Q: The target is a bacterial PilZ domain-containing protein: MSVERRQQDRKVLSLKAELVSGKRRYSCFIKNLTAAGAYIETVPSSVPMELSPQSKVELTFQTSAGKVLNLPGVVKWSSADSKSVSRCTNCLGIEILVQSSGLKEFLKTLP

The starting minibinder is: NSYASSGSRLAREMFEAVRKSPRLRRAHRKLFSARSHREAARYARILERLFRRRGREEIAENLRVIARRILASQ

Modelled complex:
Amino acid sequence: MSVERRQQDRKVLSLKAELVSGKRRYSCFIKNLTAAGAYIETVPSSVPMELSPQSKVELTFQTSAGKVLNLPGVVKWSSADSKSVSRCTNCLGIEILVQSSGLKEFLKTLP
Amino acid sequence: NSYASSGSRLAREMFEAVRKSPRLRRAHRKLFSARSHREAARYARILERLFRRRGREEIAENLRVIARRILASQ
């Protein structure tokens, strides 16, 4: 039995965020992030996620200092699971359209 | 807030490594701009190997988990 079976204890990036597409909002966690893009995993929901490649989105999260970052992006790929909407985590790759100074500063000031 | 602190350090270290290496930067960009989730998982595994060869075990493990999650969701 591995003592590392808890994912959160493996020191993995997990920033709570919101993925916004039009009227739809999806709670998610950013698991990998650079100025150029983000890999995210959605929180399971009873509402189907209807995001396809090329969908324009905004990725929003709050830093530990309380600043809100809003990252305009495009869905490049999605692993949407049409089998179950309430128990599935969807994985998405997001290309960030604007590499703002706010994002670059956030990445440089991470502890 | 131990998860935020630990994850933030890992993200900063990955960001710094990618800035310094064109090979890492190209592979990392492909993770976000792949044409399919299967291709994205392939690039996550490539990145895992590149970081593991550089002695960056924590980053490599994070990428291995990402690759497995991408494939398990389909």

Where do they meet?

A: Binder helices 2 to 4 cover target strands bearing N32, Y39, E41 and W77. Binder helix 1 lies against target L13 and the stretch from L107 to P111. Every structure and effect described here is computed, not measured.

Q: How does the binder mutation R56P rate: helps, hurts or neutral?

A: It is predicted to help, and becomes the working design. Neither residue at this loop position keeps a target contact, although binder Y3 now packs against target S64. Proline may stiffen the loop, but the contacts leave the link unexplained.

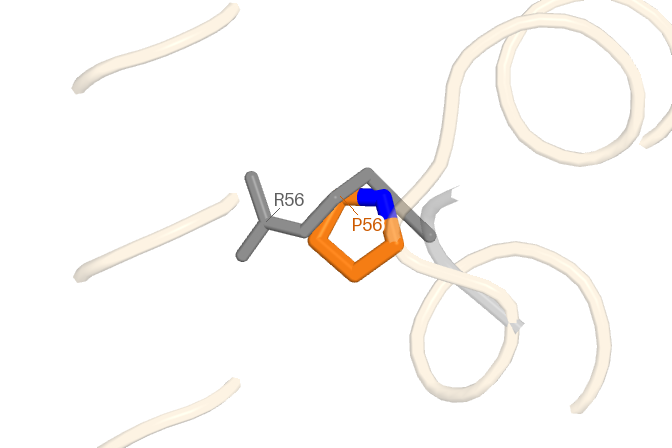
R56P with no target residue close enough to draw, in a scheme showing old side chains gray, new ones orange and target residues blue. The close-ups each come from a single predicted structure, whose polar contacts are dashed; the text goes by what most predictions agree on, which may be fewer bonds.

Q: Is L63G worth making?

A: Probably not; predicted binding falls sharply. L63 only grazes target N32, yet the variant has no reliable pose. Glycine removes the side chain and favors helices poorly, so it may destabilize binder helix 4.

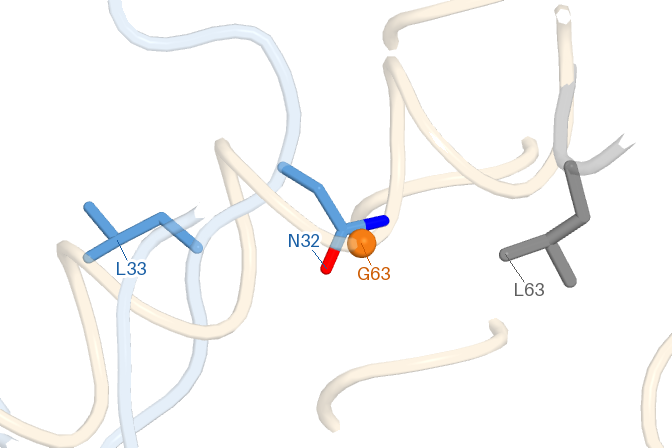
L63G overlaid on the earlier pose, beside target N32 and L33.

Q: What is the verdict on R9I, L10V and I70Q together?

A: Very unfavorable in the prediction, with no clear placement. In helix 1, R9 rests on target P111 and L10 brushes target K11 and V12. In helix 4, I70 packs against target Y39 and W77. Polar glutamine may suit that aromatic surface poorly, but the three effects cannot be separated.

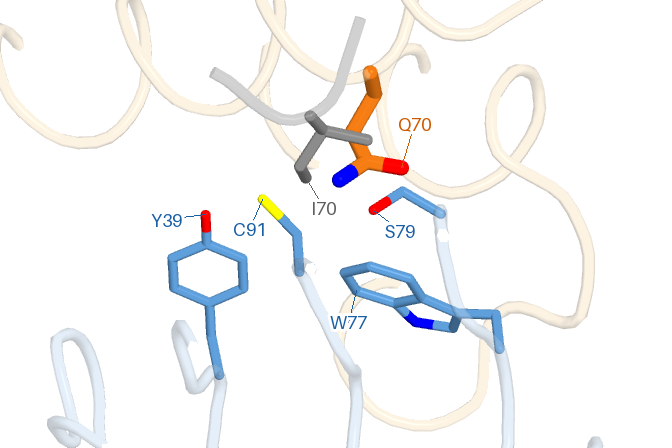
I70Q overlaid on the earlier pose, with target Y39, W77, S79 and C91.

Q: Does S73K enhance binding?

A: No, predicted binding is essentially unaltered, and the working design stays. Near the binder's end, serine's hydrogen bond to target S79 gives way to a glancing lysine contact with target C88. The pose shifts, and contacts gained and lost elsewhere may cancel out.

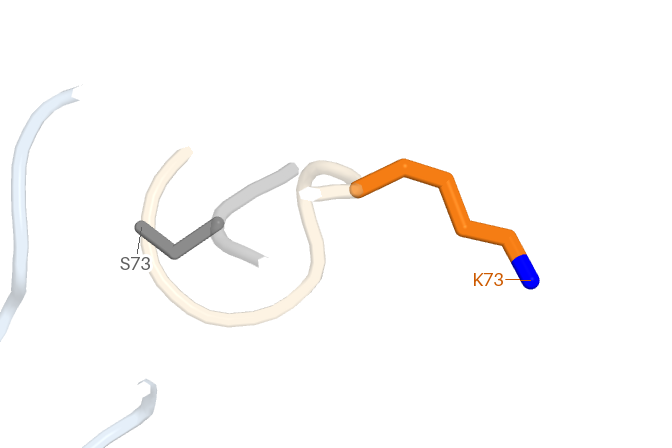
S73K with the old binder laid onto the new pose and no target residue close enough to draw.

Q: How do S6N, R9I and L31V rate?

A: They hurt predicted binding badly, leaving the pose uncertain. Beforehand, S6 makes a backbone hydrogen bond with target R10, L31 makes one with target W77, and R9 lies on target P111. Isoleucine and valine branch near the backbone and might strain helices 1 and 2, though neither is isolated.

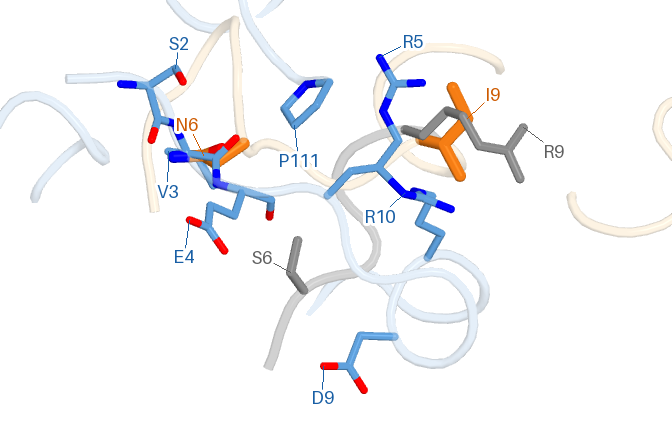
R9I and S6N overlaid on the earlier pose, near target R5, D9, R10 and P111.

Q: Are S8T, E16P and E58D worth it?

A: Probably not; binding is predicted to fall, and no dependable pose emerges. S8 packs against target L110, while E16 and E58 only skim target K108 and K11, respectively. Proline inside helix 1 is a plausible culprit because it interrupts helical hydrogen bonding.

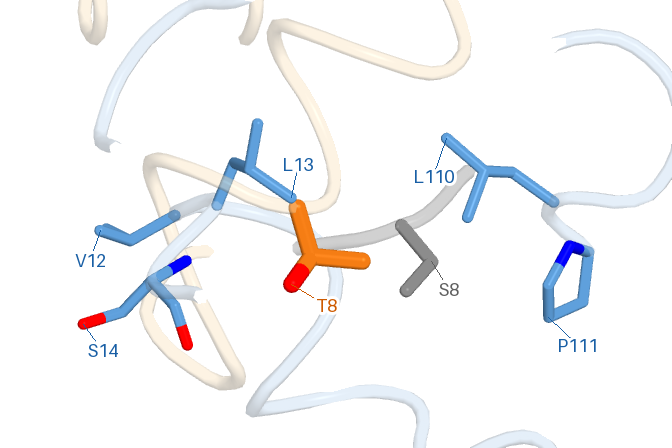
S8T overlaid on the earlier pose, near target L13, L110 and P111.

Q: What verdict do S6G, R9Y and Q74L get?

A: Unfavorable; modelled binding goes down and the placement is unclear. The mutations alter S6, backbone-bonded to target R10, along with R9 against target P111 and Q74 at the edge of target S79. Glycine could loosen the opening loop, but no single cause stands out.

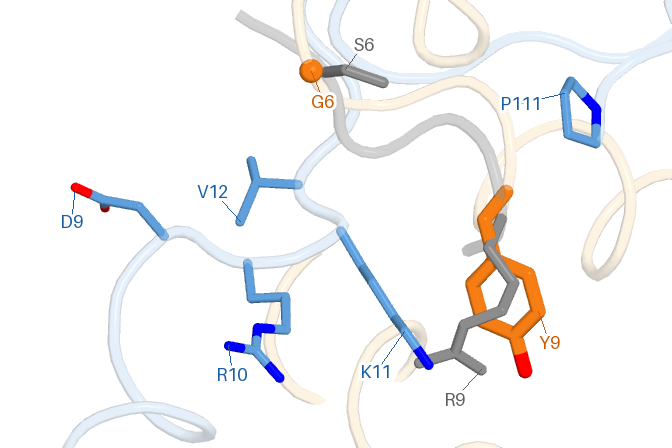
S6G and R9Y near target D9, R10, K11 and P111.

Q: Is binding enhanced by I66V?

A: No, it is predicted to diminish, with no settled pose. I66 reaches from helix 4 to target N32 and Y39. Valine is just one carbon smaller, which suggests that this packing depends on a close fit.

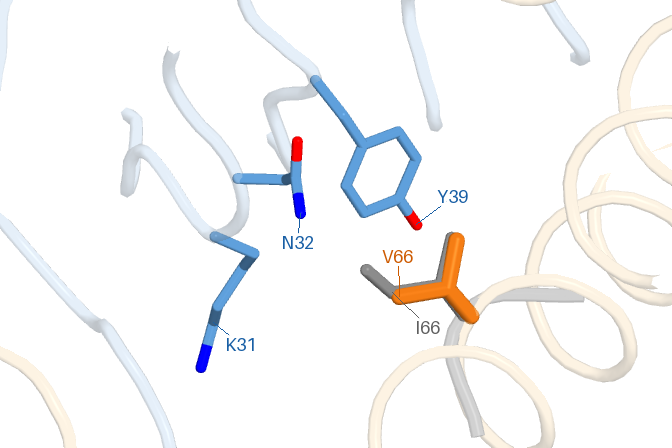
I66V overlaid on the earlier pose, with target K31, N32 and Y39.

Q: Do F32L, A34I and I70V help or hurt?

A: They hurt greatly in the prediction, and the binder finds no convincing position. F32 in helix 2 covers target G37, A38, Y39 and G93, I70 meets target Y39 and W77, and loop residue A34 grazes target K76 and W77. Shrinking two packing residues may leave gaps, while the bulkier I34 could crowd its neighbors.

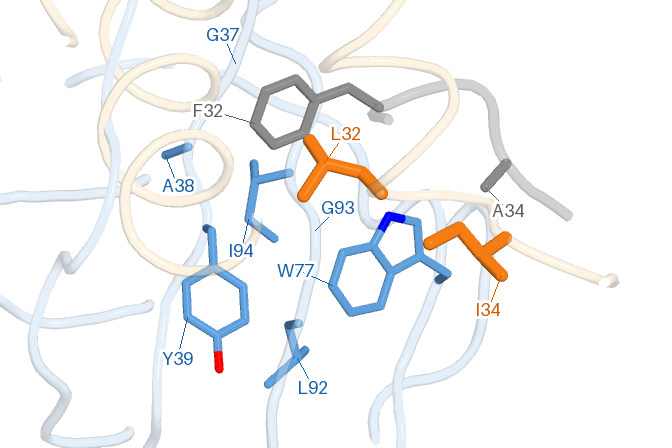
F32L and A34I overlaid on the earlier pose, near target G37, Y39, W77 and G93.

Q: Would R69M be worthwhile?

A: Probably not; a large drop in binding is predicted, without a reliable pose. R69 in helix 4 packs against target E41 and forms a salt bridge with it. Methionine is long but uncharged, so the charge pairing likely matters.

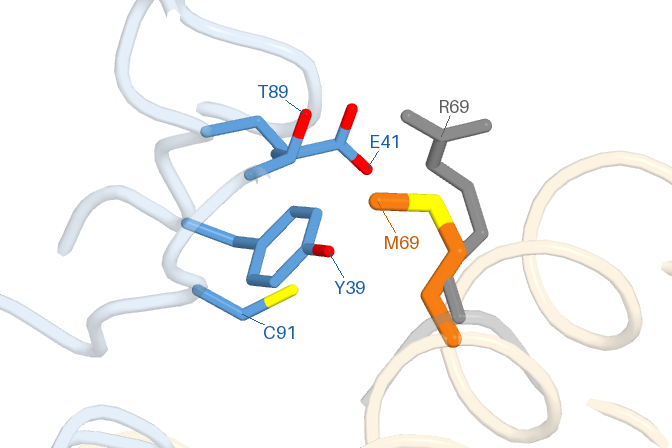
R69M overlaid on the earlier pose, with target Y39, E41 and C91.

Q: What is the verdict on R12V, A40G and R69I?

A: Strongly unfavorable for predicted binding, with the pose unresolved. Valine cannot reproduce R12's side-chain hydrogen bond to the target L110 backbone, glycine removes A40's methyl from target W77, and isoleucine cannot form a salt bridge with target E41. The last echoes R69M, though all three may contribute.

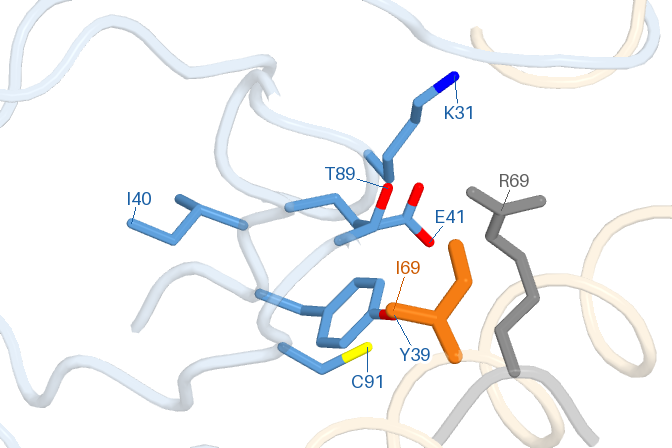
R69I overlaid on the earlier pose, near target K31, Y39, E41 and C91.

Q: Does L10G enhance binding?

A: No, computed binding is greatly diminished and the placement is doubtful. L10's light contacts with target K11 and V12 hardly explain that. As with L63G, glycine may weaken a helix, here helix 1.

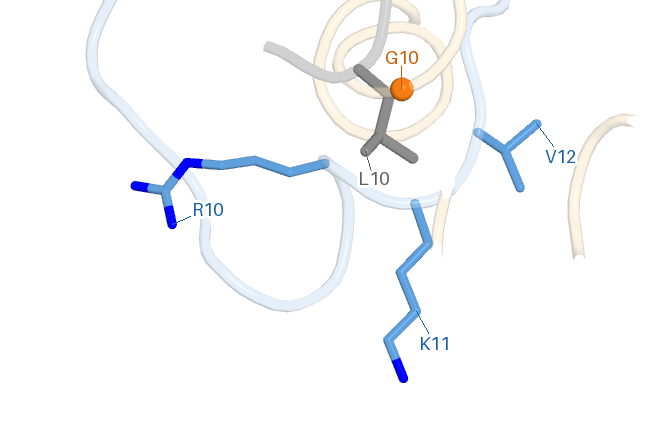
L10G overlaid on the earlier pose, beside target R10, K11 and V12.

Q: How would you rate A40L, E58L and Q74L?

A: They are predicted to hurt severely, leaving no trustworthy pose. A40 in helix 3 sits against target W77, where leucine may be too large. The other two replace polar residues that lightly touch target K11 and S79, so the blame is uncertain.

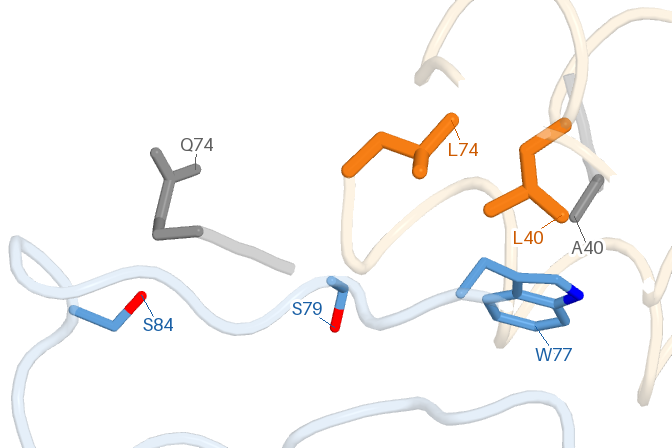
Q74L and A40L overlaid on the earlier pose, with target W77, S79 and S84.

Q: Is it worth combining A4L, G7Y and I66L?

A: Probably not; predicted binding drops steeply, with no clear pose. In the opening loop, A4 skims target S14 and G7 skims target R10 through L13, so larger residues could crowd them. Leucine at 66 also reshapes the packing on target N32 and Y39.

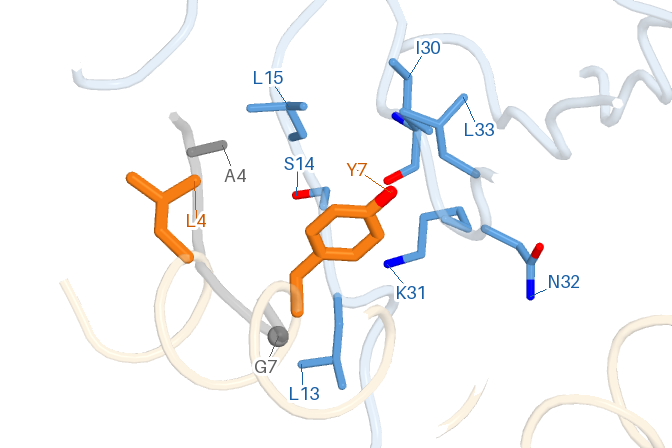
G7Y and A4L near target L13, S14, L15 and N32.

Q: What verdict would you give M14Q, E16D and F32Y?

A: Very favorable; predicted binding rises greatly, and all three enter the working design. Q14 hydrogen-bonds to target N32, where methionine only packed. Y32 keeps the ring's contacts, adds target A36, and hydrogen-bonds to target N32 and the Y39 backbone. D16 gives up a faint contact with target K108.

Elsewhere, binder I70 gains a backbone hydrogen bond to target S79, and binder H28 loses its bond to target T34. Satisfying polar groups while preserving packing plausibly explains the gain, but no mutation earns the credit alone.

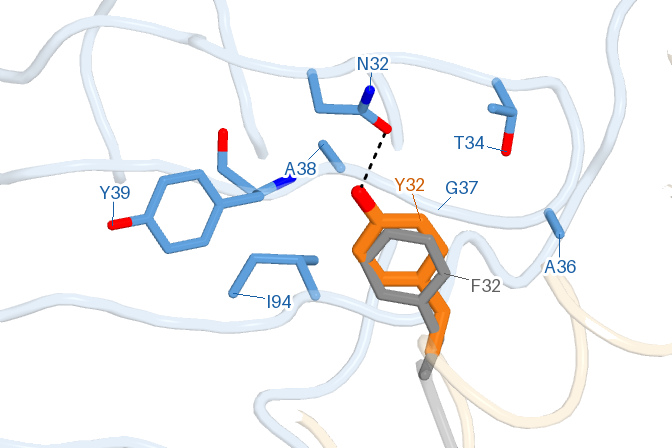
F32Y with target N32, A36, G37, A38 and Y39.

Q: Is binding enhanced by Y32A, I66H and I70A?

A: No, it is predicted to be far weaker, and the pose becomes uncertain. All three original residues pack against target Y39. Removing the tyrosine's ring and hydroxyl, trimming I70 and making position 66 polar probably dismantles that cluster.

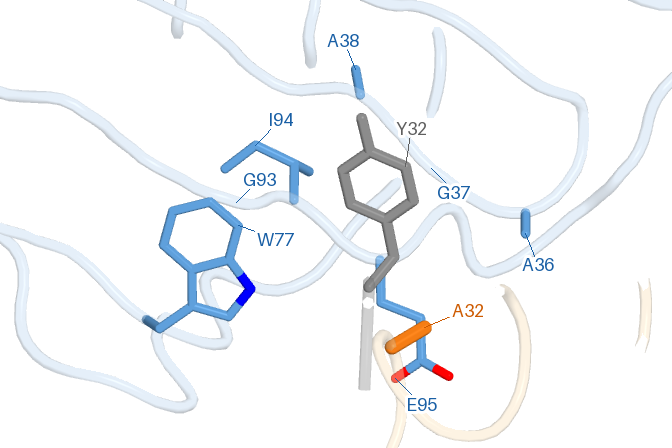
Y32A overlaid on the earlier pose, near target A36, G37, W77 and G93.

Q: Do A34S, H37N and S73K help, hurt or neither?

A: They help predicted binding and are carried forward. H37 in helix 3 packed against target W77 and S79, whereas N37 hydrogen-bonds to the target S78 backbone. Positions 34 and 73 keep their light contacts.

Binder S6 and N62 gain hydrogen bonds to target S14 and N32, respectively, and Y32 reaches target W77, while I70 loses its bond to target S79. Asparagine's amide suits a strand's backbone, but its contribution is not isolated.

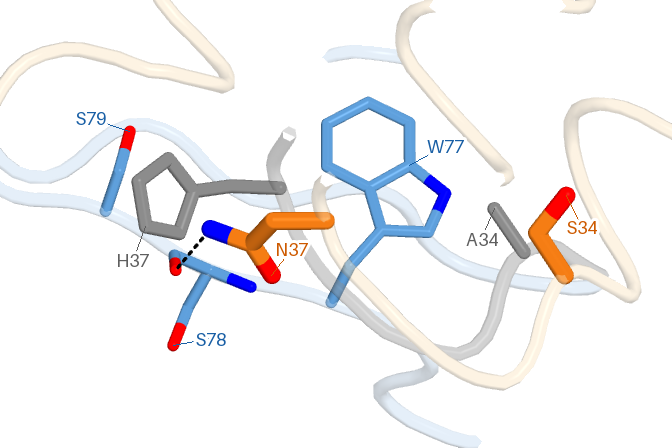
H37N and A34S beside target W77, S78 and S79.

Q: Are Y3W, A40K and I66T worth making?

A: Probably not; modelled binding falls a long way, with no dependable placement. Y3 lies against target L15 and Q62 through S64, hydrogen-bonding to the Q62 and T63 backbones. Tryptophan might not fit there, lysine could crowd target W77, and threonine offers target Y39 less nonpolar surface.

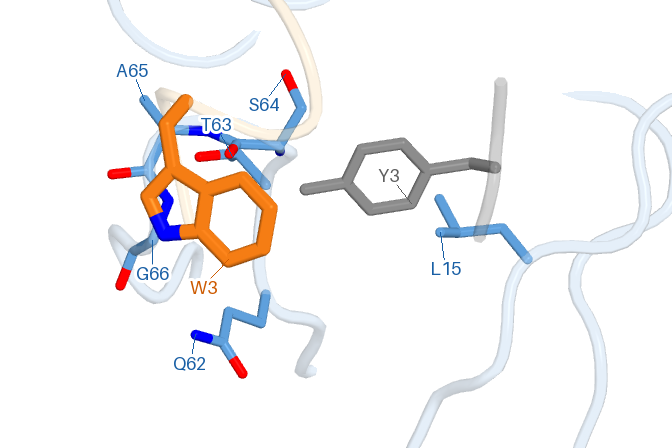
Y3W overlaid on the earlier pose, with target L15, Q62, T63 and S64.

Q: What is the verdict on R29H?

A: Neutral; predicted binding is about flat, so it is not kept. Both residues at this helix 2 position graze target A36, and histidine also brushes target E95, suggesting a peripheral role.

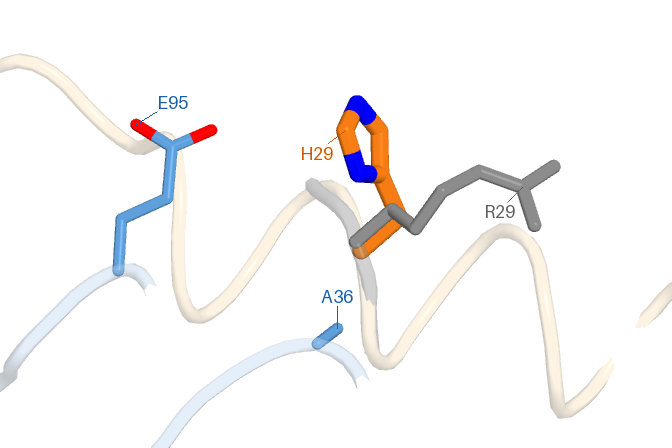
R29H beside target A36 and E95.

Q: Which design is best overall?

A: The one carrying M14Q, E16D, F32Y, A34S, H37N, R56P and S73K. It has a confidently modelled interface and far better predicted binding than the start.

Its sequence is: NSYASSGSRLAREQFDAVRKSPRLRRAHRKLYSSRSNREAARYARILERLFRRRGPEEIAENLRVIARRILAKQ

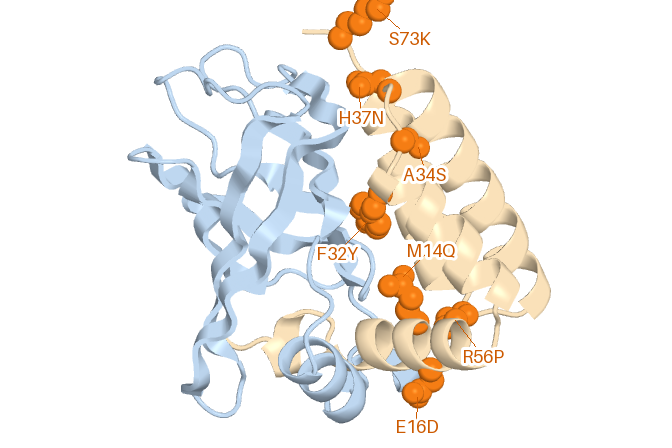
The final complex, with the target pale blue, the binder pale orange and the changed side chains as orange spheres.

Q: What does this target want from a binder?

A: The predictions favor close packing on target Y39 and W77, supported by hydrogen bonds. On the binder, that means tyrosine at 32, isoleucines at 66 and 70, and a small alanine at 40. They also favor arginine at 69 opposite target E41, and amides at 14 and 37 facing target N32 and the S78 backbone.

Binder Y3 holds the target's Q62 to S64 stretch, while S8, R12 and F15 cover target L107 to P111. Single mutations support I66 and R69 most directly; the other preferences rest on combined mutations or modelled contacts.

The predictions argue against shrinking the central packing residues, removing the charge at 69, or putting glycine at helical positions 10 and 63, even though those leucines make only modest contact with the target.